Engineer: A loop glycine, wedged between an alanine and a phenylalanine, offers its bare backbone at this site. It belongs to our target, a bacterial heavy-metal-associated domain-containing protein.

The target sequence: MTTTLKVDGMTCQGCVGNVTSLLEGVIGVQSVKVTLTPGRAVVVHGEQVTPGALVDAVEGAGFDAQVQPA

The starting 93-residue minibinder: SIAREIERVKQEMREVSGEFIRRLKHVRSRREKRRLILRHIRKLRVVRIKTVRLLRRARRLGAPRRDIIALEKQLRRVERQLAIQREEARELQ

How do they meet?

Analyst: Every structure and binding outcome here is a computational prediction, not a measurement. That glycine is the target's Gly62. Binder helix 1 runs past it toward the target's Asn18, Ser21 and Leu22, while helix 3 faces the acidic Asp56, Glu59 and Asp64. Mutations are always in the binder, and each step is compared with the current lead.

Engineer: Take glycine 18 to alanine, in helix 1. The glycine only grazes the target's Asn18.

Analyst: Predicted binding is reduced, and the binder has no reliable placement. There may be little room for even a methyl group.

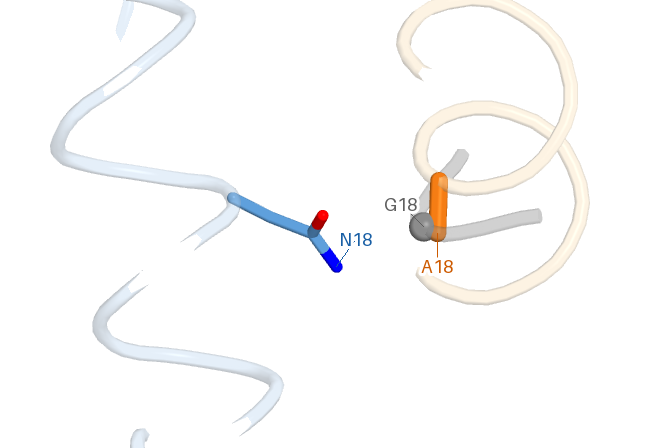
Glycine 18 to alanine near target Asn18, with old side chains gray, new ones orange and target residues blue. Here and below, any dashes link polar atoms that lie close in one sampled model; only those that persist from model to model count as bonds in the text.

Engineer: What about serine 17 to alanine with phenylalanine 20 to tyrosine? Ser17 rests against target Ala61; Phe20 has no stable contact.

Analyst: The pair is expected to enhance affinity and becomes the current lead. Ala17 still meets Ala61, and Tyr20 stays unengaged. Binder Gln81 and Ile84 gain contacts with target Asp56, while Lys10, Met13 and Arg14 shed some elsewhere. Alanine plausibly suits its nonpolar neighbor, but neither mutation can be credited alone.

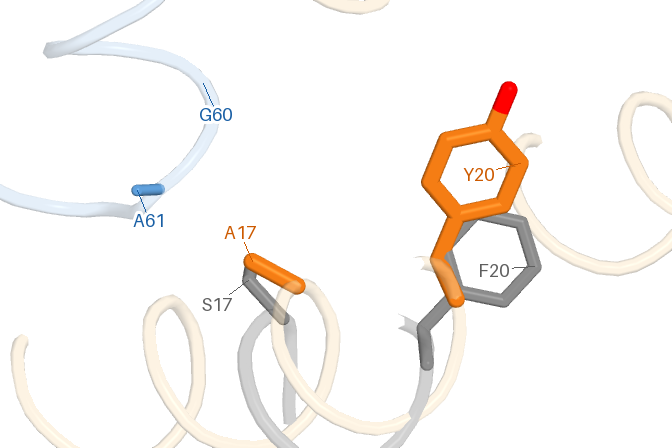
Serine 17 to alanine and phenylalanine 20 to tyrosine, with target Gly60 and Ala61.

Engineer: Alanine 17 to valine, plus arginine 77 to lysine? Ala17 touches Ala61; Arg77, in helix 3, lies against target Glu59 and forms a salt bridge with Asp64.

Analyst: Predicted binding is reduced. Val17 adds target Leu22, and Lys77 keeps the bridge and hydrogen-bonds to the target's Phe63 backbone. Helix 1 regains its earlier contacts, but Gln81 and Ile84 release Asp56, which may matter more.

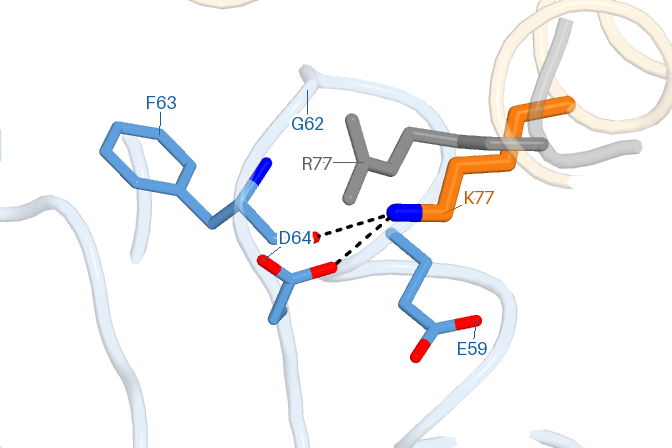
Arginine 77 to lysine, with target Glu59, Gly62, Phe63 and Asp64.

Engineer: Glutamine 81 to lysine? The glutamine hydrogen-bonds to the target's Asp56 backbone and touches Gly60.

Analyst: This is expected to reduce affinity. Lys81 keeps only Gly60, and Ile84 leaves Asp56, although Lys10 and Met13 gain contacts. An extra positive charge apparently cannot replace the amide's hydrogen bond.

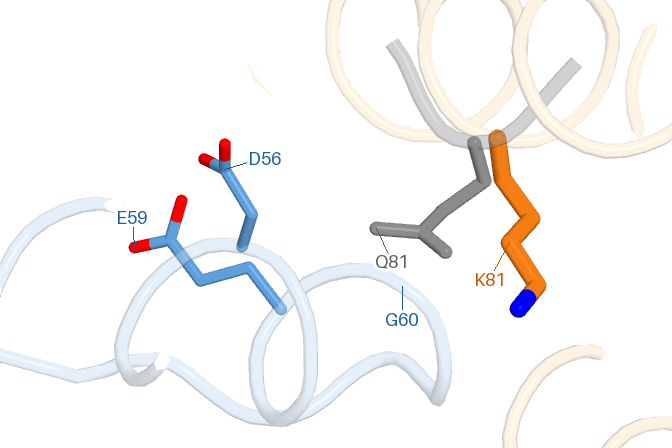
Glutamine 81 to lysine, with target Asp56, Glu59 and Gly60.

Engineer: Consider arginine 14 to glycine, alanine 17 to valine and arginine 77 to leucine. Arg14 hydrogen-bonds to the Gly62 backbone and lies against Gly62 and Phe63. Ala17 meets Ala61, and Arg77 meets Glu59 and Asp64.

Analyst: Predicted binding is greatly reduced, with no dependable docking. Losing both arginines probably strips polar anchors from both helices, though the blame cannot be divided.

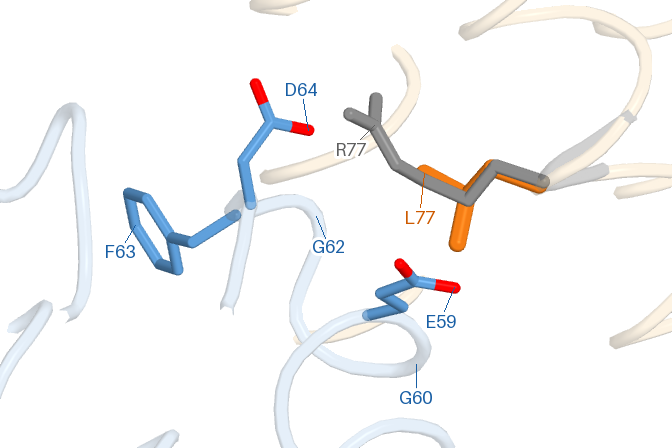
Arginine 77 to leucine, laid onto the earlier design's pose, with target Glu59 and Asp64.

Engineer: And arginine 14 to isoleucine with alanine 17 to methionine, at the Gly62–Phe63 and Ala61 contacts respectively?

Analyst: Expected affinity falls sharply, and the complex is too uncertain to read. Isoleucine's side chain cannot hydrogen-bond, and methionine may crowd Ala61; either could contribute.

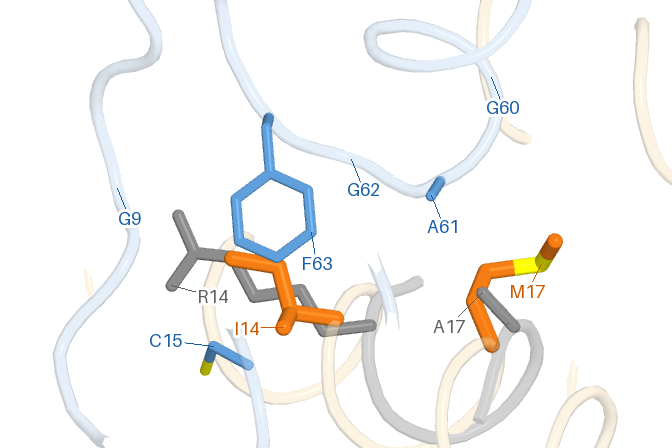
Arginine 14 to isoleucine and alanine 17 to methionine, with target Ala61, Gly62 and Phe63.

Engineer: How does arginine 77 to tyrosine fare, at the residue facing Glu59 and Asp64?

Analyst: By itself it greatly reduces predicted binding, leaving no trustworthy arrangement. A rigid, neutral ring seems a poor substitute for a flexible cation between acidic residues.

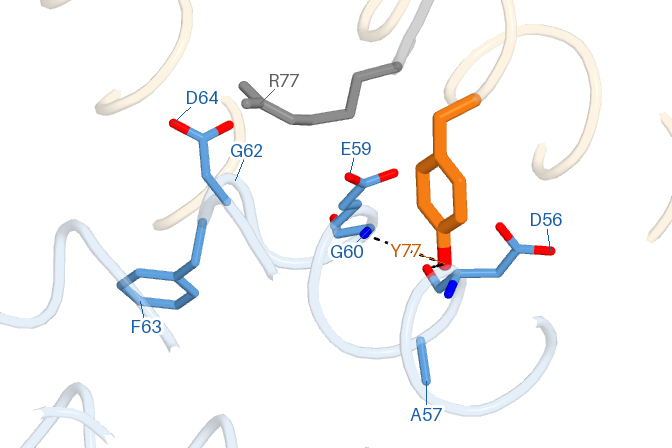
Arginine 77 to tyrosine, with target Asp56, Glu59 and Asp64.

Engineer: Now arginine 14 to lysine, glycine 18 to asparagine and isoleucine 21 to histidine. Arg14 holds Gly62 and Phe63, Gly18 skims target Asn18, and Ile21 touches target Asn18 and Leu22.

Analyst: Together they are expected to reduce affinity severely. No convincing binding mode emerges, so the cause is unresolved, though a more polar residue may sit poorly against Leu22.

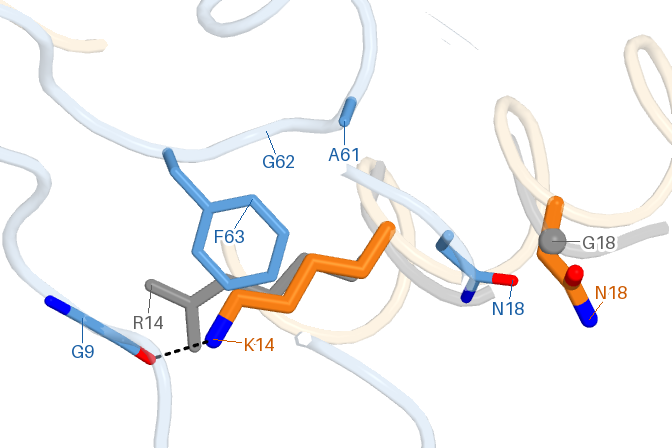
Arginine 14 to lysine and glycine 18 to asparagine, with target Asn18, Gly62 and Phe63.

Engineer: Isoleucine 21 to valine, at that same contact with Asn18 and Leu22?

Analyst: Predicted binding is improved, making this the current lead. Val21 sits against target Ser21 and Leu22, and binder Tyr20 now reaches Leu22 too. The shorter hydrophobic side chain may let the helix settle more snugly.

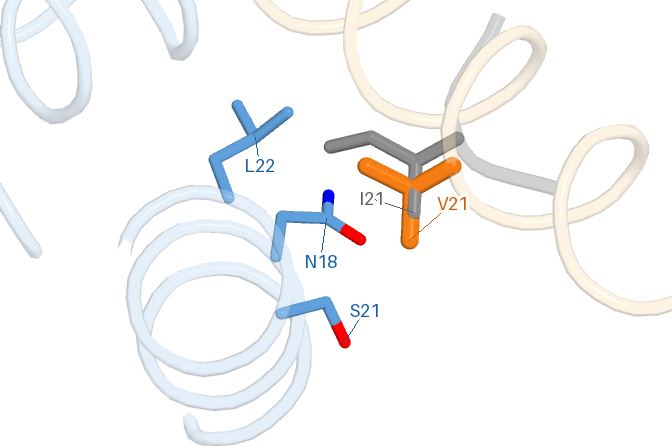
Isoleucine 21 to valine, with target Asn18, Ser21 and Leu22.

Engineer: What does arginine 14 to lysine do alone? The arginine still contacts Gly62 and Phe63, with its backbone hydrogen bond.

Analyst: Predicted binding is greatly reduced. Lys14 touches both residues, and Val21 picks up Asn18, but the hydrogen bond to Gly62 disappears. Since the charge is preserved, the reach and geometry of arginine's guanidinium group probably matter.

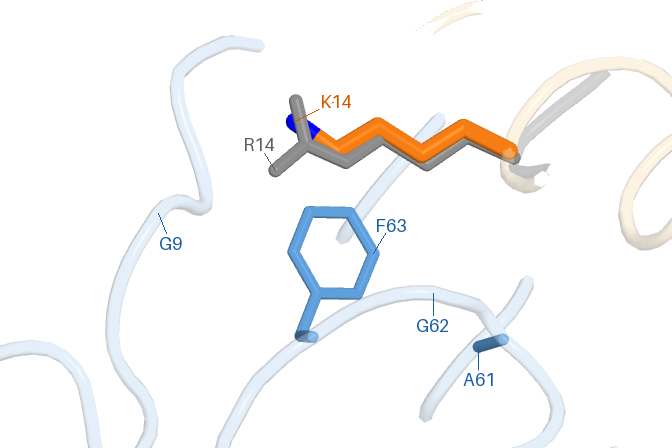
Arginine 14 to lysine, with target Gly9, Ala61, Gly62 and Phe63.

Engineer: Take methionine 13 to lysine, arginine 14 to threonine and arginine 80 to serine. Met13 brushes target Glu59, Gly60 and Gly62, Arg14 holds the Gly62 loop, and Arg80 forms a salt bridge with Asp56.

Analyst: A large loss of affinity is expected, and the binder docks differently. Lys13 pairs with target Glu24, Thr14 hydrogen-bonds to the target's Ser21 backbone and touches Leu22 and Gly25, and Ser80 has no lasting partner. These contacts apparently cannot make up for the original ones.

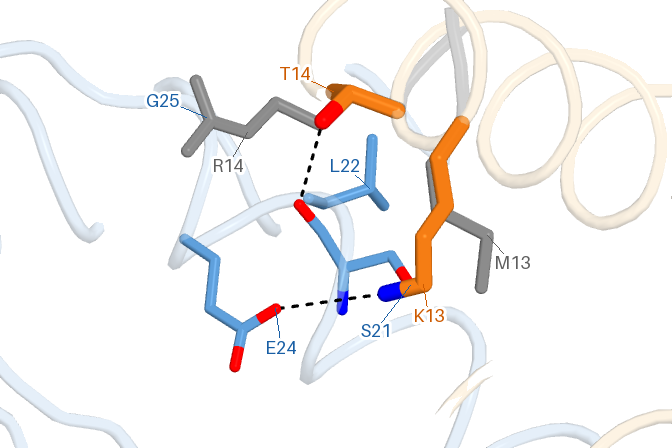
Arginine 14 to threonine and methionine 13 to lysine, with the old binder laid onto the new pose near target Ser21, Leu22, Glu24 and Gly25.

Engineer: Lysine 43 to glycine and arginine 45 to glutamate in helix 2, with glutamate 91 to arginine in helix 3? None steadily touches the target.

Analyst: The combination is expected to enhance affinity and is carried forward as the current lead. The new residues also stay off the interface, while Val21 gains target Asn18. The contacts do not really explain the gain or single out a mutation.

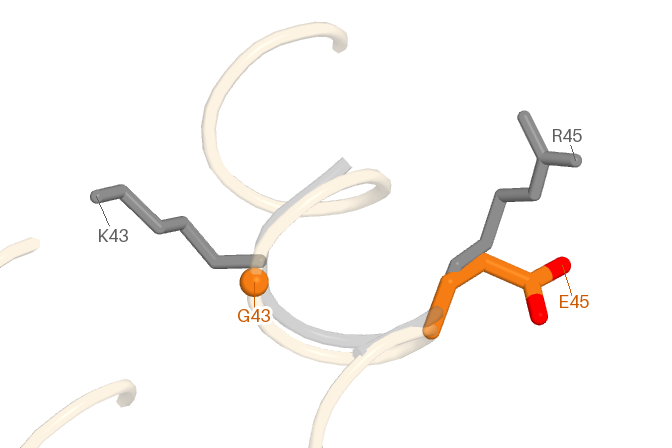
Lysine 43 to glycine and arginine 45 to glutamate, with no target residue close enough to draw.

Engineer: Arginine 14 to glutamate with valine 21 to isoleucine? Arg14 holds Gly62 and Phe63; Val21 meets target Asn18, Ser21 and Leu22.

Analyst: Predicted binding is drastically reduced, and the binder finds no settled position. Isoleucine docked in earlier designs, so suspicion falls on glutamate, which cannot donate that hydrogen bond and brings negative charge toward an acidic surface.

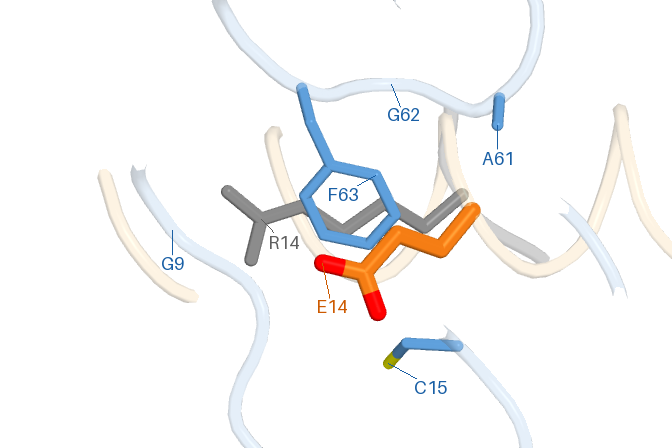
Arginine 14 to glutamate, with target Gly9, Ala61, Gly62 and Phe63.

Engineer: Histidine 40 to leucine, at a helix 2 position with no regular target contact?

Analyst: It is expected to reduce affinity. Leu40 makes no stable contact either, so the interface offers no explanation.

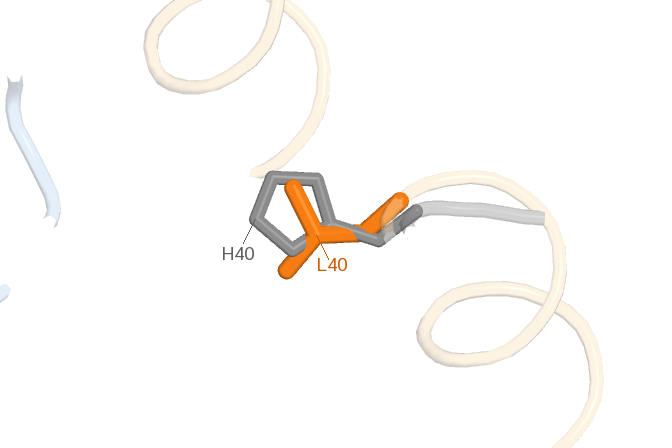
Histidine 40 to leucine, with no target residue close enough to draw.

Engineer: What about alanine 17 to arginine, lysine 73 to glutamine and arginine 77 to lysine? Ala17 touches Ala61, Lys73 forms a salt bridge with Asp64, and Arg77 now bridges both Glu59 and Asp64.

Analyst: Predicted binding drops steeply, with no credible placement. Arginine may be too bulky at 17, and the other mutations may loosen the hold on the acidic patch; their effects cannot be separated.

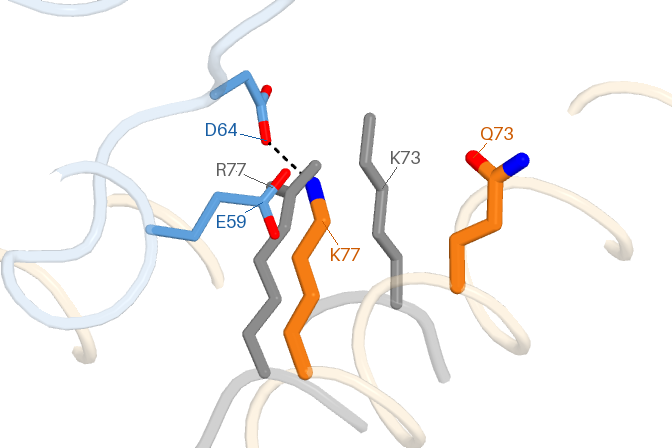
Arginine 77 to lysine and lysine 73 to glutamine, with target Glu59 and Asp64.

Engineer: Valine 9 to isoleucine? This helix 1 residue has no consistent target partner.

Analyst: Predicted binding is essentially unchanged, and the current lead stays. Ile9 remains off the interface, which may explain the tolerance, though Val21 loses Asn18.

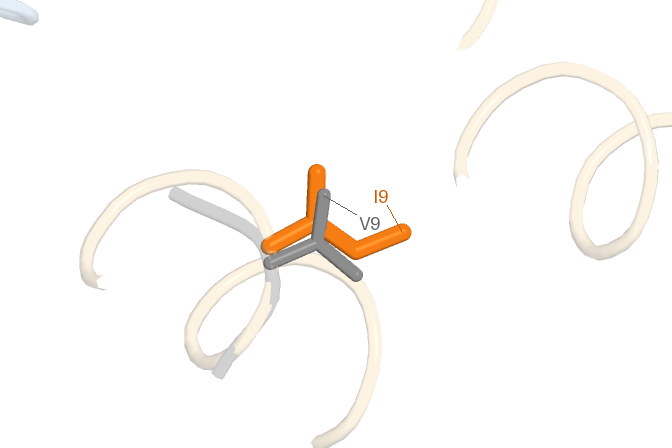
Valine 9 to isoleucine, with no target residue close enough to draw.

Engineer: Glutamine 81 to tyrosine? Gln81 hydrogen-bonds to the Asp56 backbone and now touches Glu59 as well as Gly60.

Analyst: Here predicted binding is reduced. Tyr81 retains only Gly60, although Met13 gains Gly60 and Arg80 leans against Asp56. As with lysine, the lost hydrogen bond is a likely cause.

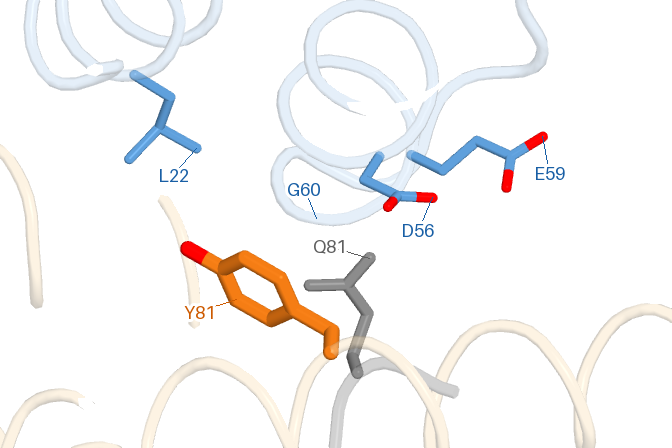
Glutamine 81 to tyrosine, with target Asp56, Glu59 and Gly60.

Engineer: Histidine 40 to leucine with valine 52 to isoleucine? Both lie in helix 2, without steady target contacts.

Analyst: The pair is expected to reduce affinity. Neither new residue engages the target. Leu40 was unfavorable alone, and Ile52 does not rescue it; the contacts cannot say why.

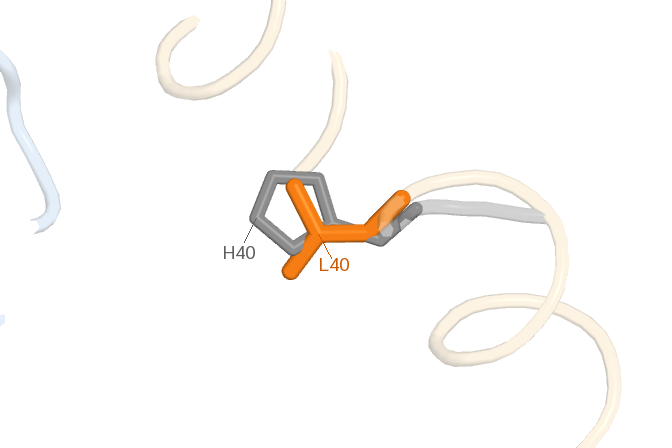
Histidine 40 to leucine, with no target residue near enough to show.

Engineer: Which design comes out best overall?

Analyst: The one carrying Ala17, Tyr20, Val21, Gly43, Glu45 and Arg91. Its predicted binding is greatly improved over the start, and its interface is modelled with confidence.

Its sequence: SIAREIERVKQEMREVAGEYVRRLKHVRSRREKRRLILRHIRGLEVVRIKTVRLLRRARRLGAPRRDIIALEKQLRRVERQLAIQREEARRLQ

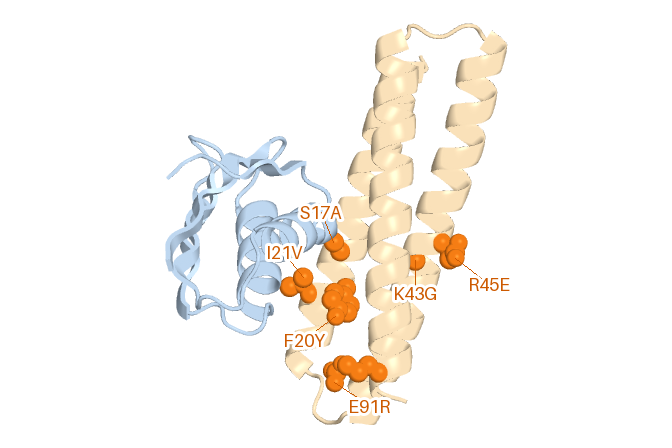
The whole final complex, target pale blue and binder pale orange, with side chains that differ from the start as orange spheres.

Engineer: So what does this target want from a binder?

Analyst: On helix 1, the predictions favor arginine at 14, hydrogen-bonding to the target's Gly62 backbone; even lysine falls well short. They favor alanine at 17 against Ala61, glycine over alanine at 18, and valine at 21, which shares target Leu22 with Tyr20.

On helix 3, they favor positive side chains facing the target's acids: Lys73 at Asp64, Arg77 across Glu59 and Asp64, and Arg80 at Asp56, though only position 77 is tested alone. Gln81 supplies an amide for the Asp56 backbone, with Ile84 alongside.

They argue against replacing Arg14, putting a ring at 77, lysine or tyrosine at 81, and leucine at 40. Larger residues at 17 also look unfavorable, although that evidence comes only from combined mutations.